The target is guanylate kinase from Planctomycetota.

Target sequence: MNEKKSQNTNKKGRLIIISGPSGSGKTTICKQLVKNPKVNRSVSFTTREPRDSEKEGVDYCFVKKSEFEKLVEKGKFIEYADYCGSLYGTPIEPIKEAIHNGETFILAIDVRGALKIMEKIHEVTSIFIMTPDDNTLKQRLRKRLTDSEVEIRKRFKQAKEEMKYSKYYDYCVINDKLDDAVKEIEKILNL

Starting minibinder: SREQHLRDLALLEEAKEFFQVLEEREKQAKAAYEKNPSEGTKGFYEMVQEILSEVIREKNAIRRRALRQRREMEEAEAAANQ

Co-folded model of the target and the binder:
């Protein structure tokens, strides 16, 4: 049998989905992971106005609705959705570039977008971030300078609903101590 | 159906557990080959890679089926509430 030419012709990259409810520490974990130069993350497009603390090209690519719709027509998003009158989309080209360049590419996205992508793409590793228990989740939600107990209970209920979908992910990582969760994910990803 | 979906979720959980074990085994086999390159360590690494590829395909097929069933159940529930 002839020796195959390598199907791994120079460091094919890979796609990683990371999801987790508000209060799980997903964003902070992703910030730690991208410190590795082999790791990069997607920046979503949105039609909503930027918040005071948000930066163009870092938190989102902020575009007008007409521009977003043109990108939809051109097939530029792997997934997109309407959330409360604003559109959000995950761009395909950065994914393709990362795969080509041998990078580990993170999609830090909500459950609904993650499920759509996992249904479409065969070669993805998915990680769901949880807190160790409900009390820790509640405490982390309260630390976000949100004053209303009604709003905290709403966010907690939403988080619990999202956690029902963790069963569709390849890995579930409990974020009790940040450093340990990051190390566990680095081990999963062989970084 | 709901019963079929629950069965596929159980199959998915089993497939995920096996996948996770094999991913760890592949890492160990790769490290052993890199530390001591030989026909034996290369052959074991390649065998684990082949098994892992089959398990990934099965896991992903089960997951896609389960996600389709979830979507169909949600659509049926929405139609019944109209």
């Amino acid at each position: 049998m002839n020796e195959k030419k390598s199907q791994n012709t120079n460091k094919k990259g890979r796609l990683i989905i990371i999801s987790g409810p508000s209060g799980s520490g997903k964003t902070t974990i992703c910030k730690q992971l991208v410190k590795n130069p082999k790791v990069n993350r997607s920046v979503s497009f949105t039609t909503r106005e930027p918040r005071d603390s948000e930066k163009e090209g870092v938190d989102y690519c902020f575009v007008k609705k007409s521009e977003f719709e043109k990108l939809v027509e051109k097939g530029k998003f792997i997934e997109y959705a309407d959330y409360c009158g604003s559109l959000y989309g995950t761009p395909i080209e950065p994914i393709k570039e990362a795969i080509h360049n041998g990078e580990t590419f993170i999609l830090a996205i909500d459950v609904r977008g993650a499920l759509k992508i996992m249904e479409k793409i065969h070669e993805v590793t998915s990680i769901f971030i949880m807190t160790p228990d409900d009390n820790t989740l509640k405490q982390r939600l309260r630390k976000r300078l949100t004053d209303s107990e009604v709003e905290i209970r709403k966010r907690f209920k939403q988080a619990k609903e999202e956690m029902k979908y963790s069963k569709y992910y390849d890995y579930c990582v409990i974020n009790d101590k940040l450093d340990d969760a990051v190390k566990e994910i680095e081990k999963i990803l062989n970084l | 159906s709901r019963e079929q979906h629950l069965r596929d979720l159980a199959l998915l959980e089993e497939a995920k557990e096996f996948f996770q074990v094999l991913e760890e085994r592949e890492k160990q086999a790769k490290a052993a080959y890199e530390k001591n390159p030989s026909e034996g360590t290369k052959g074991f690494y390649e065998m684990v890679q082949e098994i892992l590829s089959e398990v990934i395909r099965e896991k992903n097929a089960i997951r896609r089926r389960a996600l389709r069933q979830r979507r169909e159940m949600e659509e049926a529930e929405a139609a019944a509430n109209q």

All structures and binding effects described here are computed, not measured.

The K16M, N60H, A66R variant shows much poorer predicted binding than the starting design. On binder helix 1, Lys16 hydrogen-bonds to the backbone of target Lys167 and Tyr169, which methionine cannot do. On helix 2, Asn60 bonds to the backbone of target His122, and Ala66 grazes target Tyr168. The variant cannot be placed reliably, and no one edit can be blamed.

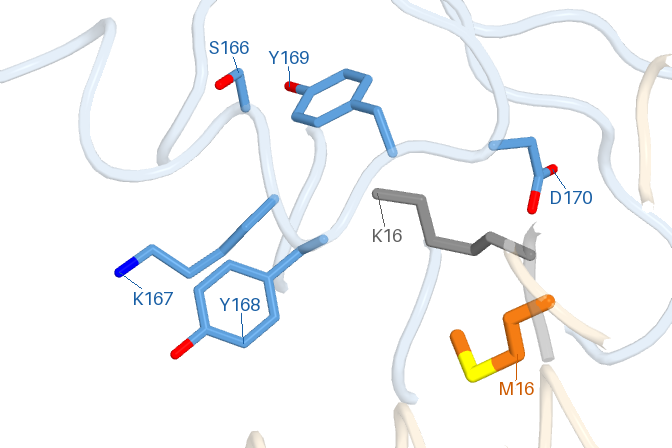
K16M overlaid on the earlier pose, with the old side chain gray, the new one orange and target residues Ser166 to Asp170 blue. Throughout, dashed lines are the polar contacts of just the one model drawn; the text counts only contacts that most of the models share.

Predicted binding after Q20H and N60M deteriorates. Binder Gln20 and Asn60 use their amides to hydrogen-bond to the target backbone at Asp170 and His122, respectively. Losing either bond could matter, but the new arrangement is too uncertain to tell.

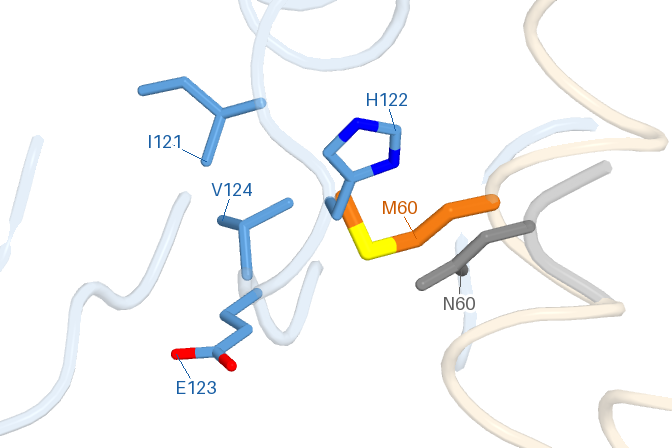
N60M overlaid on the earlier pose, beside target Ile121 to Val124.

For E23L with R68F, the model expects binding to hold. Binder position 23 trades a hydrogen bond to target Tyr171 for packing against it, while position 68 loses a marginal contact with target Glu119. Contacts elsewhere come and go, perhaps cancelling out. Neither edit is kept.

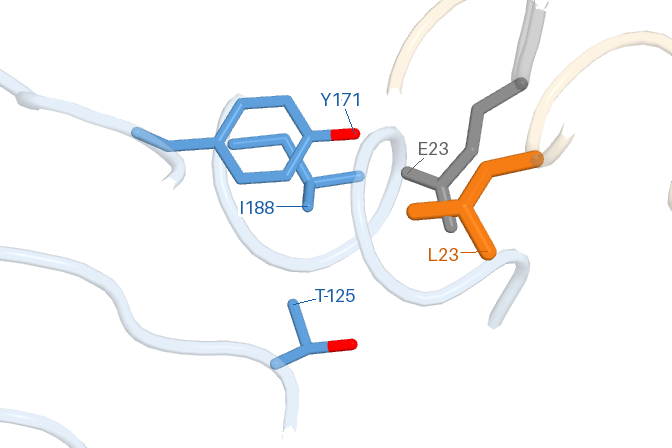
E23L with target Thr125, Tyr171 and Ile188.

Binding after K16E is predicted to be sharply reduced, and no dependable complex emerges. Glutamate cannot donate the hydrogen bonds that binder Lys16 gives the target backbone, and it would bring negative charge next to target Asp170. Both effects probably contribute.

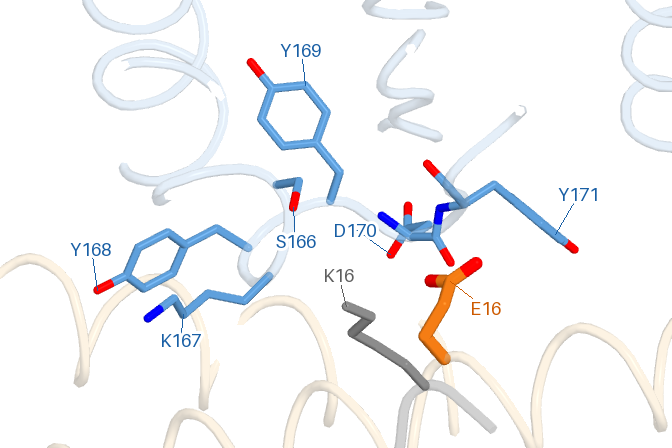
K16E overlaid on the earlier pose, beside target Ser166 to Tyr171.

K27L strongly destabilizes the modelled complex, leaving the binder's placement unresolved. Binder Lys27, on helix 1, only brushes target Lys187 and Asn190, so its contacts do not explain so large a loss.

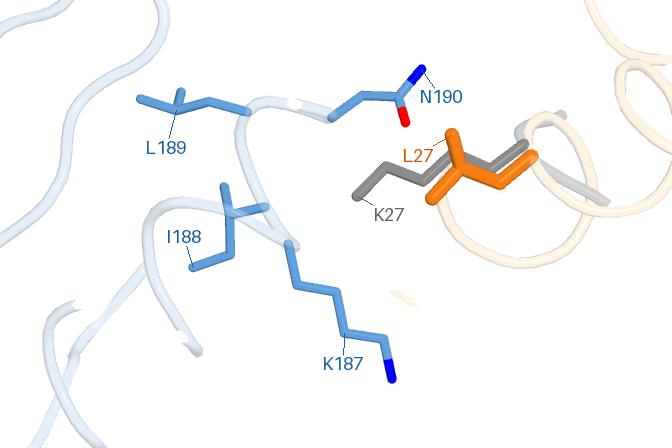
K27L overlaid on the earlier pose, beside target Lys187 to Asn190.

The L67H variant shows far poorer computed binding. Binder Leu67, on helix 2, nestles among target Leu115, Met118, Glu119 and Tyr168. There is no trustworthy structure for the variant, but polar histidine likely suits this largely nonpolar patch badly.

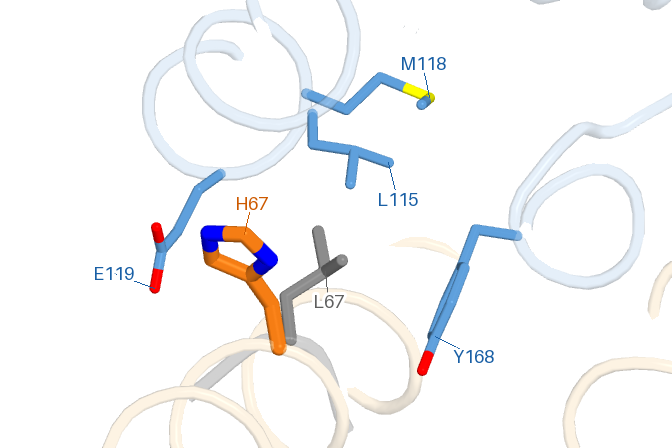
L67H overlaid on the earlier pose, among target Leu115, Met118, Glu119 and Tyr168.

Predicted binding after F19W, K27R and R64E deteriorates steeply, with no clear binding mode. Binder Phe19 lies against target Asp170 and Tyr171, Lys27 is peripheral, and Arg64 rests on target Glu119 and hydrogen-bonds to His122. Tryptophan may crowd its site, and Glu119 may repel the new glutamate, but these effects cannot be separated.

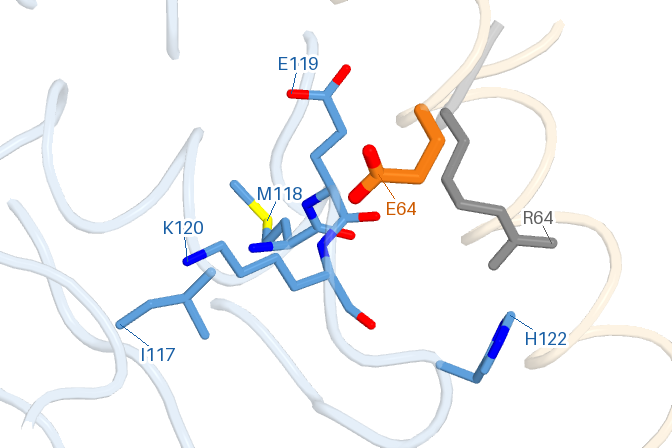
R64E overlaid on the earlier pose, near target Met118, Glu119 and His122.

For L9W, K59N and A66M, the model expects binding to fall a long way. Asparagine cannot keep the salt bridge from binder Lys59 to target Asp170. The other edits add bulk where binder Leu9 meets target Lys167 and Tyr168 and where Ala66 skirts that tyrosine. Without a settled structure, lost charge and crowding both remain plausible causes.

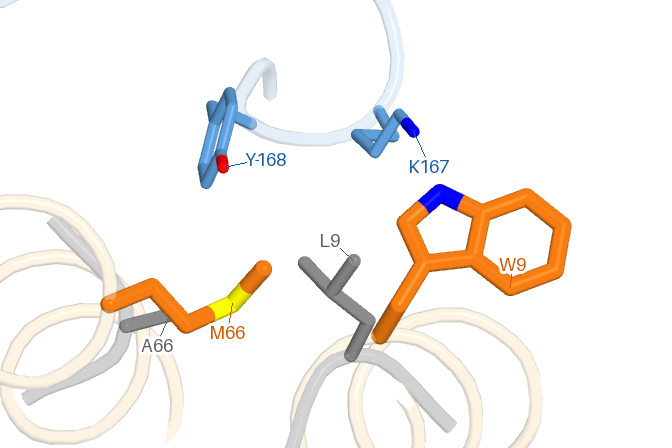
L9W and A66M overlaid on the earlier pose, near target Lys167 and Tyr168.

Binding after R63V and R70V is computed to be greatly reduced, and the docking becomes uncertain. Binder Arg63, on helix 2, lies against target Met118, hydrogen-bonds to Ser126 and forms a salt bridge with Asp170. Binder Arg70 covers target Tyr165 and Tyr168. Valine offers neither charge nor reach, which could hurt at either site.

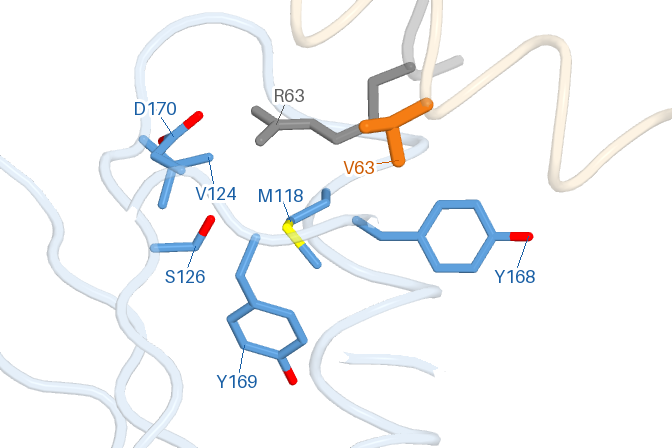
R63V overlaid on the earlier pose, near target Met118, Ser126 and Asp170.

H5K severely destabilizes the predicted complex. Binder His5, early in helix 1, both presses against target Tyr168 and hydrogen-bonds to it. Flexible lysine presumably cannot stand in for the compact ring, though its own contacts cannot be assigned.

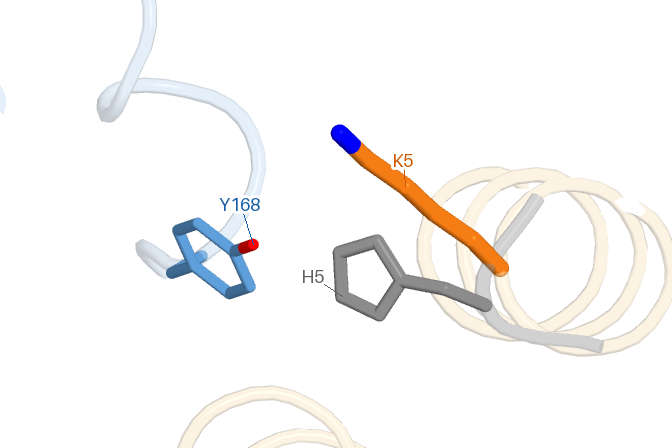
H5K overlaid on the earlier pose, beside target Tyr168.

The R70L variant shows much better predicted binding and replaces the starting design as the best design so far. Like the arginine, binder Leu70 sits against target Tyr165 and Tyr168, and binder Glu74 gains a salt bridge to target Arg112. Leucine may cover the rings without the cost of burying a charge, and removing the arginine may free Glu74 to pair with the target.

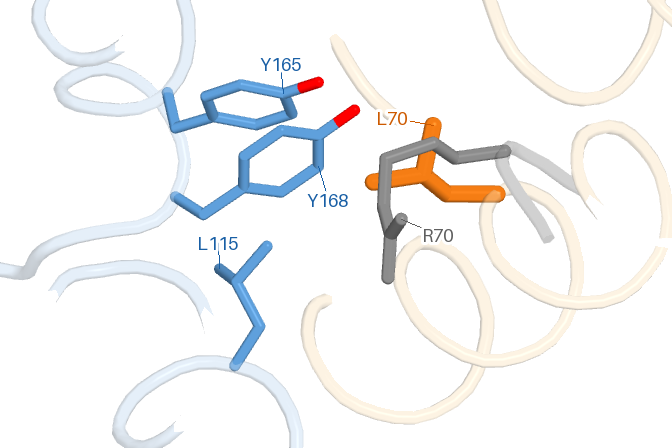
R70L with target Leu115, Tyr165 and Tyr168.

Modelled binding after L12V, R63L and R68L deteriorates heavily, and no convincing fit is found. Binder Leu12 and Arg68 make only glancing contacts, whereas Arg63 by now also bonds to the backbone of target Val124 and Tyr168. Losing that polar network is the likeliest cause, though this variant does not isolate it.

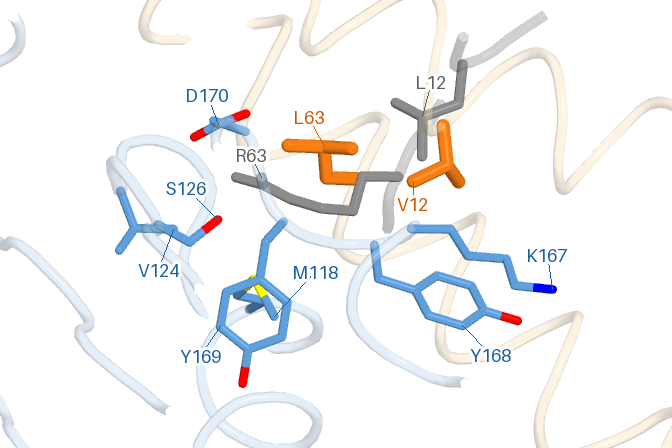
R63L and L12V overlaid on the earlier pose, near target Ser126, Lys167, Tyr168 and Asp170.

For E23M with G40E, the model expects binding to rise, and both edits are carried forward. Binder position 23 exchanges its hydrogen bond to target Tyr171 for light contact with Tyr171 and Ile188. Position 40, on helix 2, has no lasting target contact before or after. Binder Lys16 gains packing with target Tyr169, and binder Phe19 and Gln20 gain contacts with target Asp170. Removing the charge at 23 may help helix 1 settle, but either edit could be responsible.

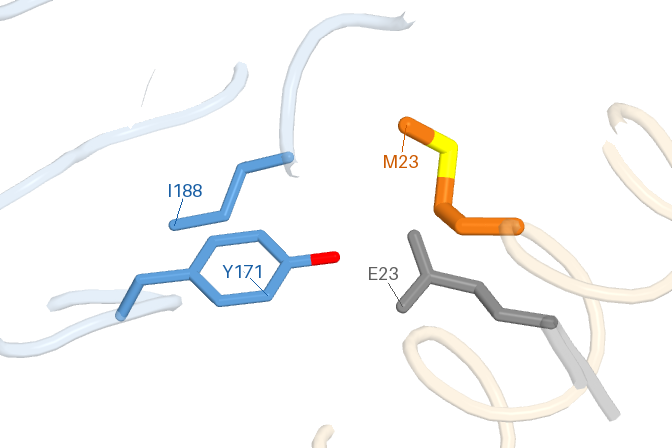
E23M with target Tyr171 and Ile188.

Binding after Q20N and Y45W is predicted to be reduced relative to the best design so far. Binder Gln20 reaches the backbone of target Asp170, while the shorter asparagine bonds to Tyr171 instead, and binder Lys16 and Phe19 lose packing on that target loop. Binder position 45 also loses a faint contact with target Lys11. The shorter reach may be the problem, but it is not tested alone.

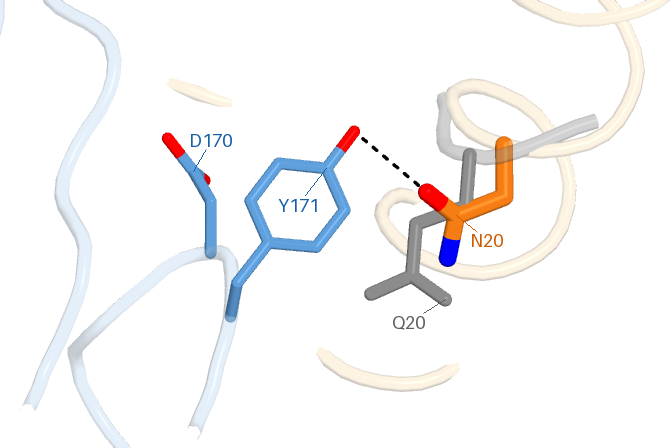
Q20N with target Asp170 and Tyr171.

K27Q with E74K leaves the predicted stability of the complex about unchanged, and neither is kept. Binder Lys27 now bonds to the backbone of target Lys187, and glutamine preserves that bond while adding one to the Ile188 backbone. Binder position 74 loses its salt bridge to target Arg112 but still bonds to Tyr165 and gains packing there. Gains and losses may balance.

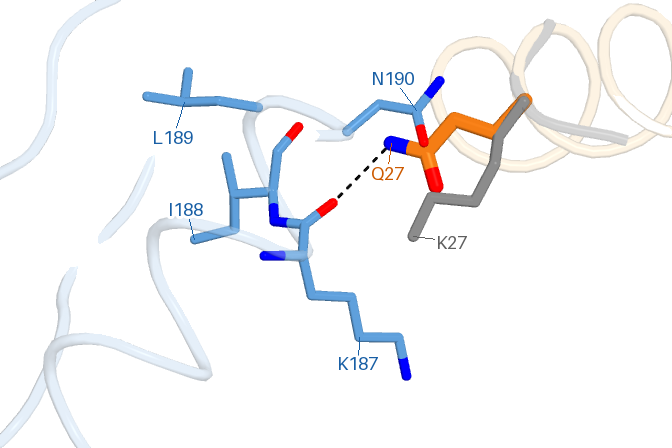
K27Q with target Lys187 to Asn190.

The L12F, F18I, F19V variant shows better computed binding and becomes the best design so far. On helix 1, binder Phe12 spans target Tyr168 and Tyr169, where leucine reaches only Tyr168. Position 18 makes no consistent contact either way, and Val19 gives up packing against target Thr125, Asp170 and Tyr171. Binder Lys16 and Gln20 each lose a bond to the target backbone. The new aromatic contact may outweigh these losses, but the credit belongs to the three edits together.

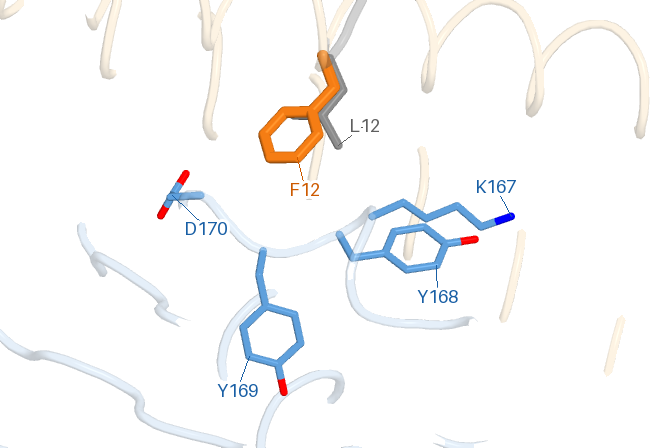
L12F with target Lys167 to Asp170.

Predicted binding after L9V, K59S and R63M deteriorates drastically, leaving no well-defined complex. The edits remove both binder charges that pair with target Asp170 and shorten the side chain facing target Lys167 and Tyr168. The lost salt bridges are a likely contributor.

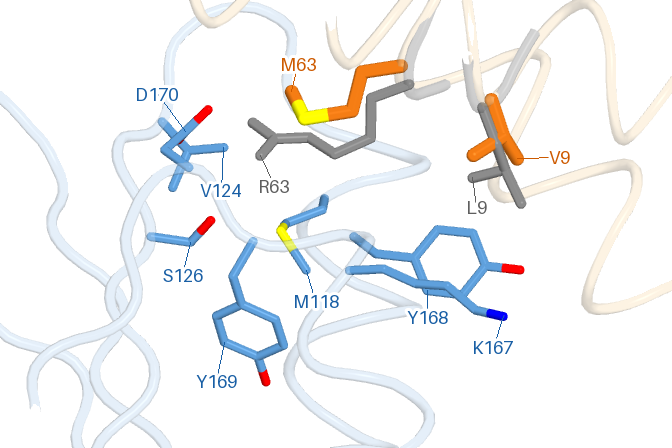
R63M and L9V overlaid on the earlier pose, near target Ser126, Lys167, Tyr168 and Asp170.

For R63F, the model expects binding to fall sharply and cannot position the binder with confidence. This variant isolates binder Arg63. Phenylalanine might still touch target Met118, but it cannot bond to Val124, Ser126 and Tyr168 or pair with Asp170. Together with the valine, leucine and methionine variants, this suggests that the site needs arginine's polar tip.

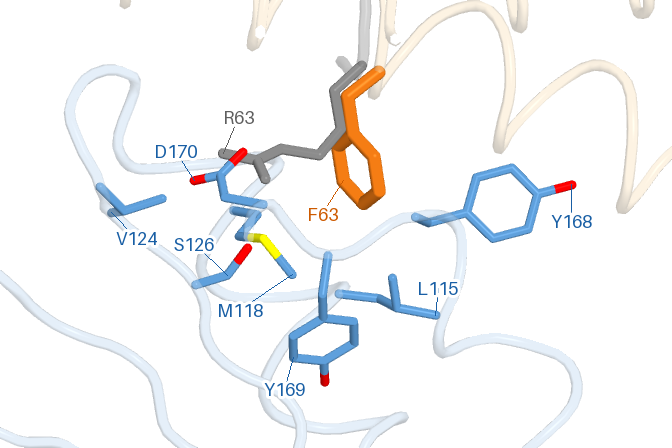
R63F with target Met118, Val124, Ser126, Tyr168 and Asp170.

The best design overall carries L12F, F18I, F19V, E23M, G40E and R70L. It is predicted to bind far better than the start, with a confidently modelled interface.

Final sequence: SREQHLRDLALFEEAKEIVQVLMEREKQAKAAYEKNPSEETKGFYEMVQEILSEVIREKNAIRRRALRQLREMEEAEAAANQ

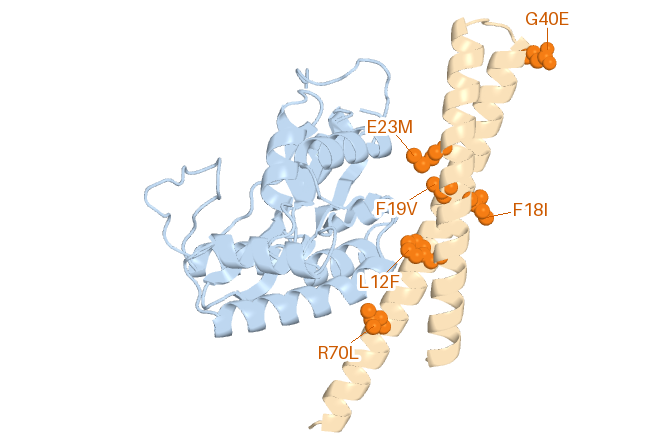
The final complex, with the target pale blue, the binder pale orange and side chains that differ from the start as orange spheres.

The predictions favor a binder that surrounds target Tyr168 with rings and nonpolar side chains: His5, Leu9 and Phe12 from helix 1, and Leu67 and Leu70 from helix 2. Around target Asp170, they favor positive hydrogen-bond donors, most clearly binder Arg63 and Lys16, supported by Lys59. Binder Gln20, Asn60, Arg64 and Arg71 add polar contacts with target Tyr171, His122 and Glu119, although none is tested alone.

Binder position 23 accepts a nonpolar side chain, and the salt bridge at 74 appears dispensable. The predictions argue against a nonpolar residue at 63, a negative charge at 16, histidine at 67, lysine at 5 and leucine at 27, where polar lysine or glutamine serves.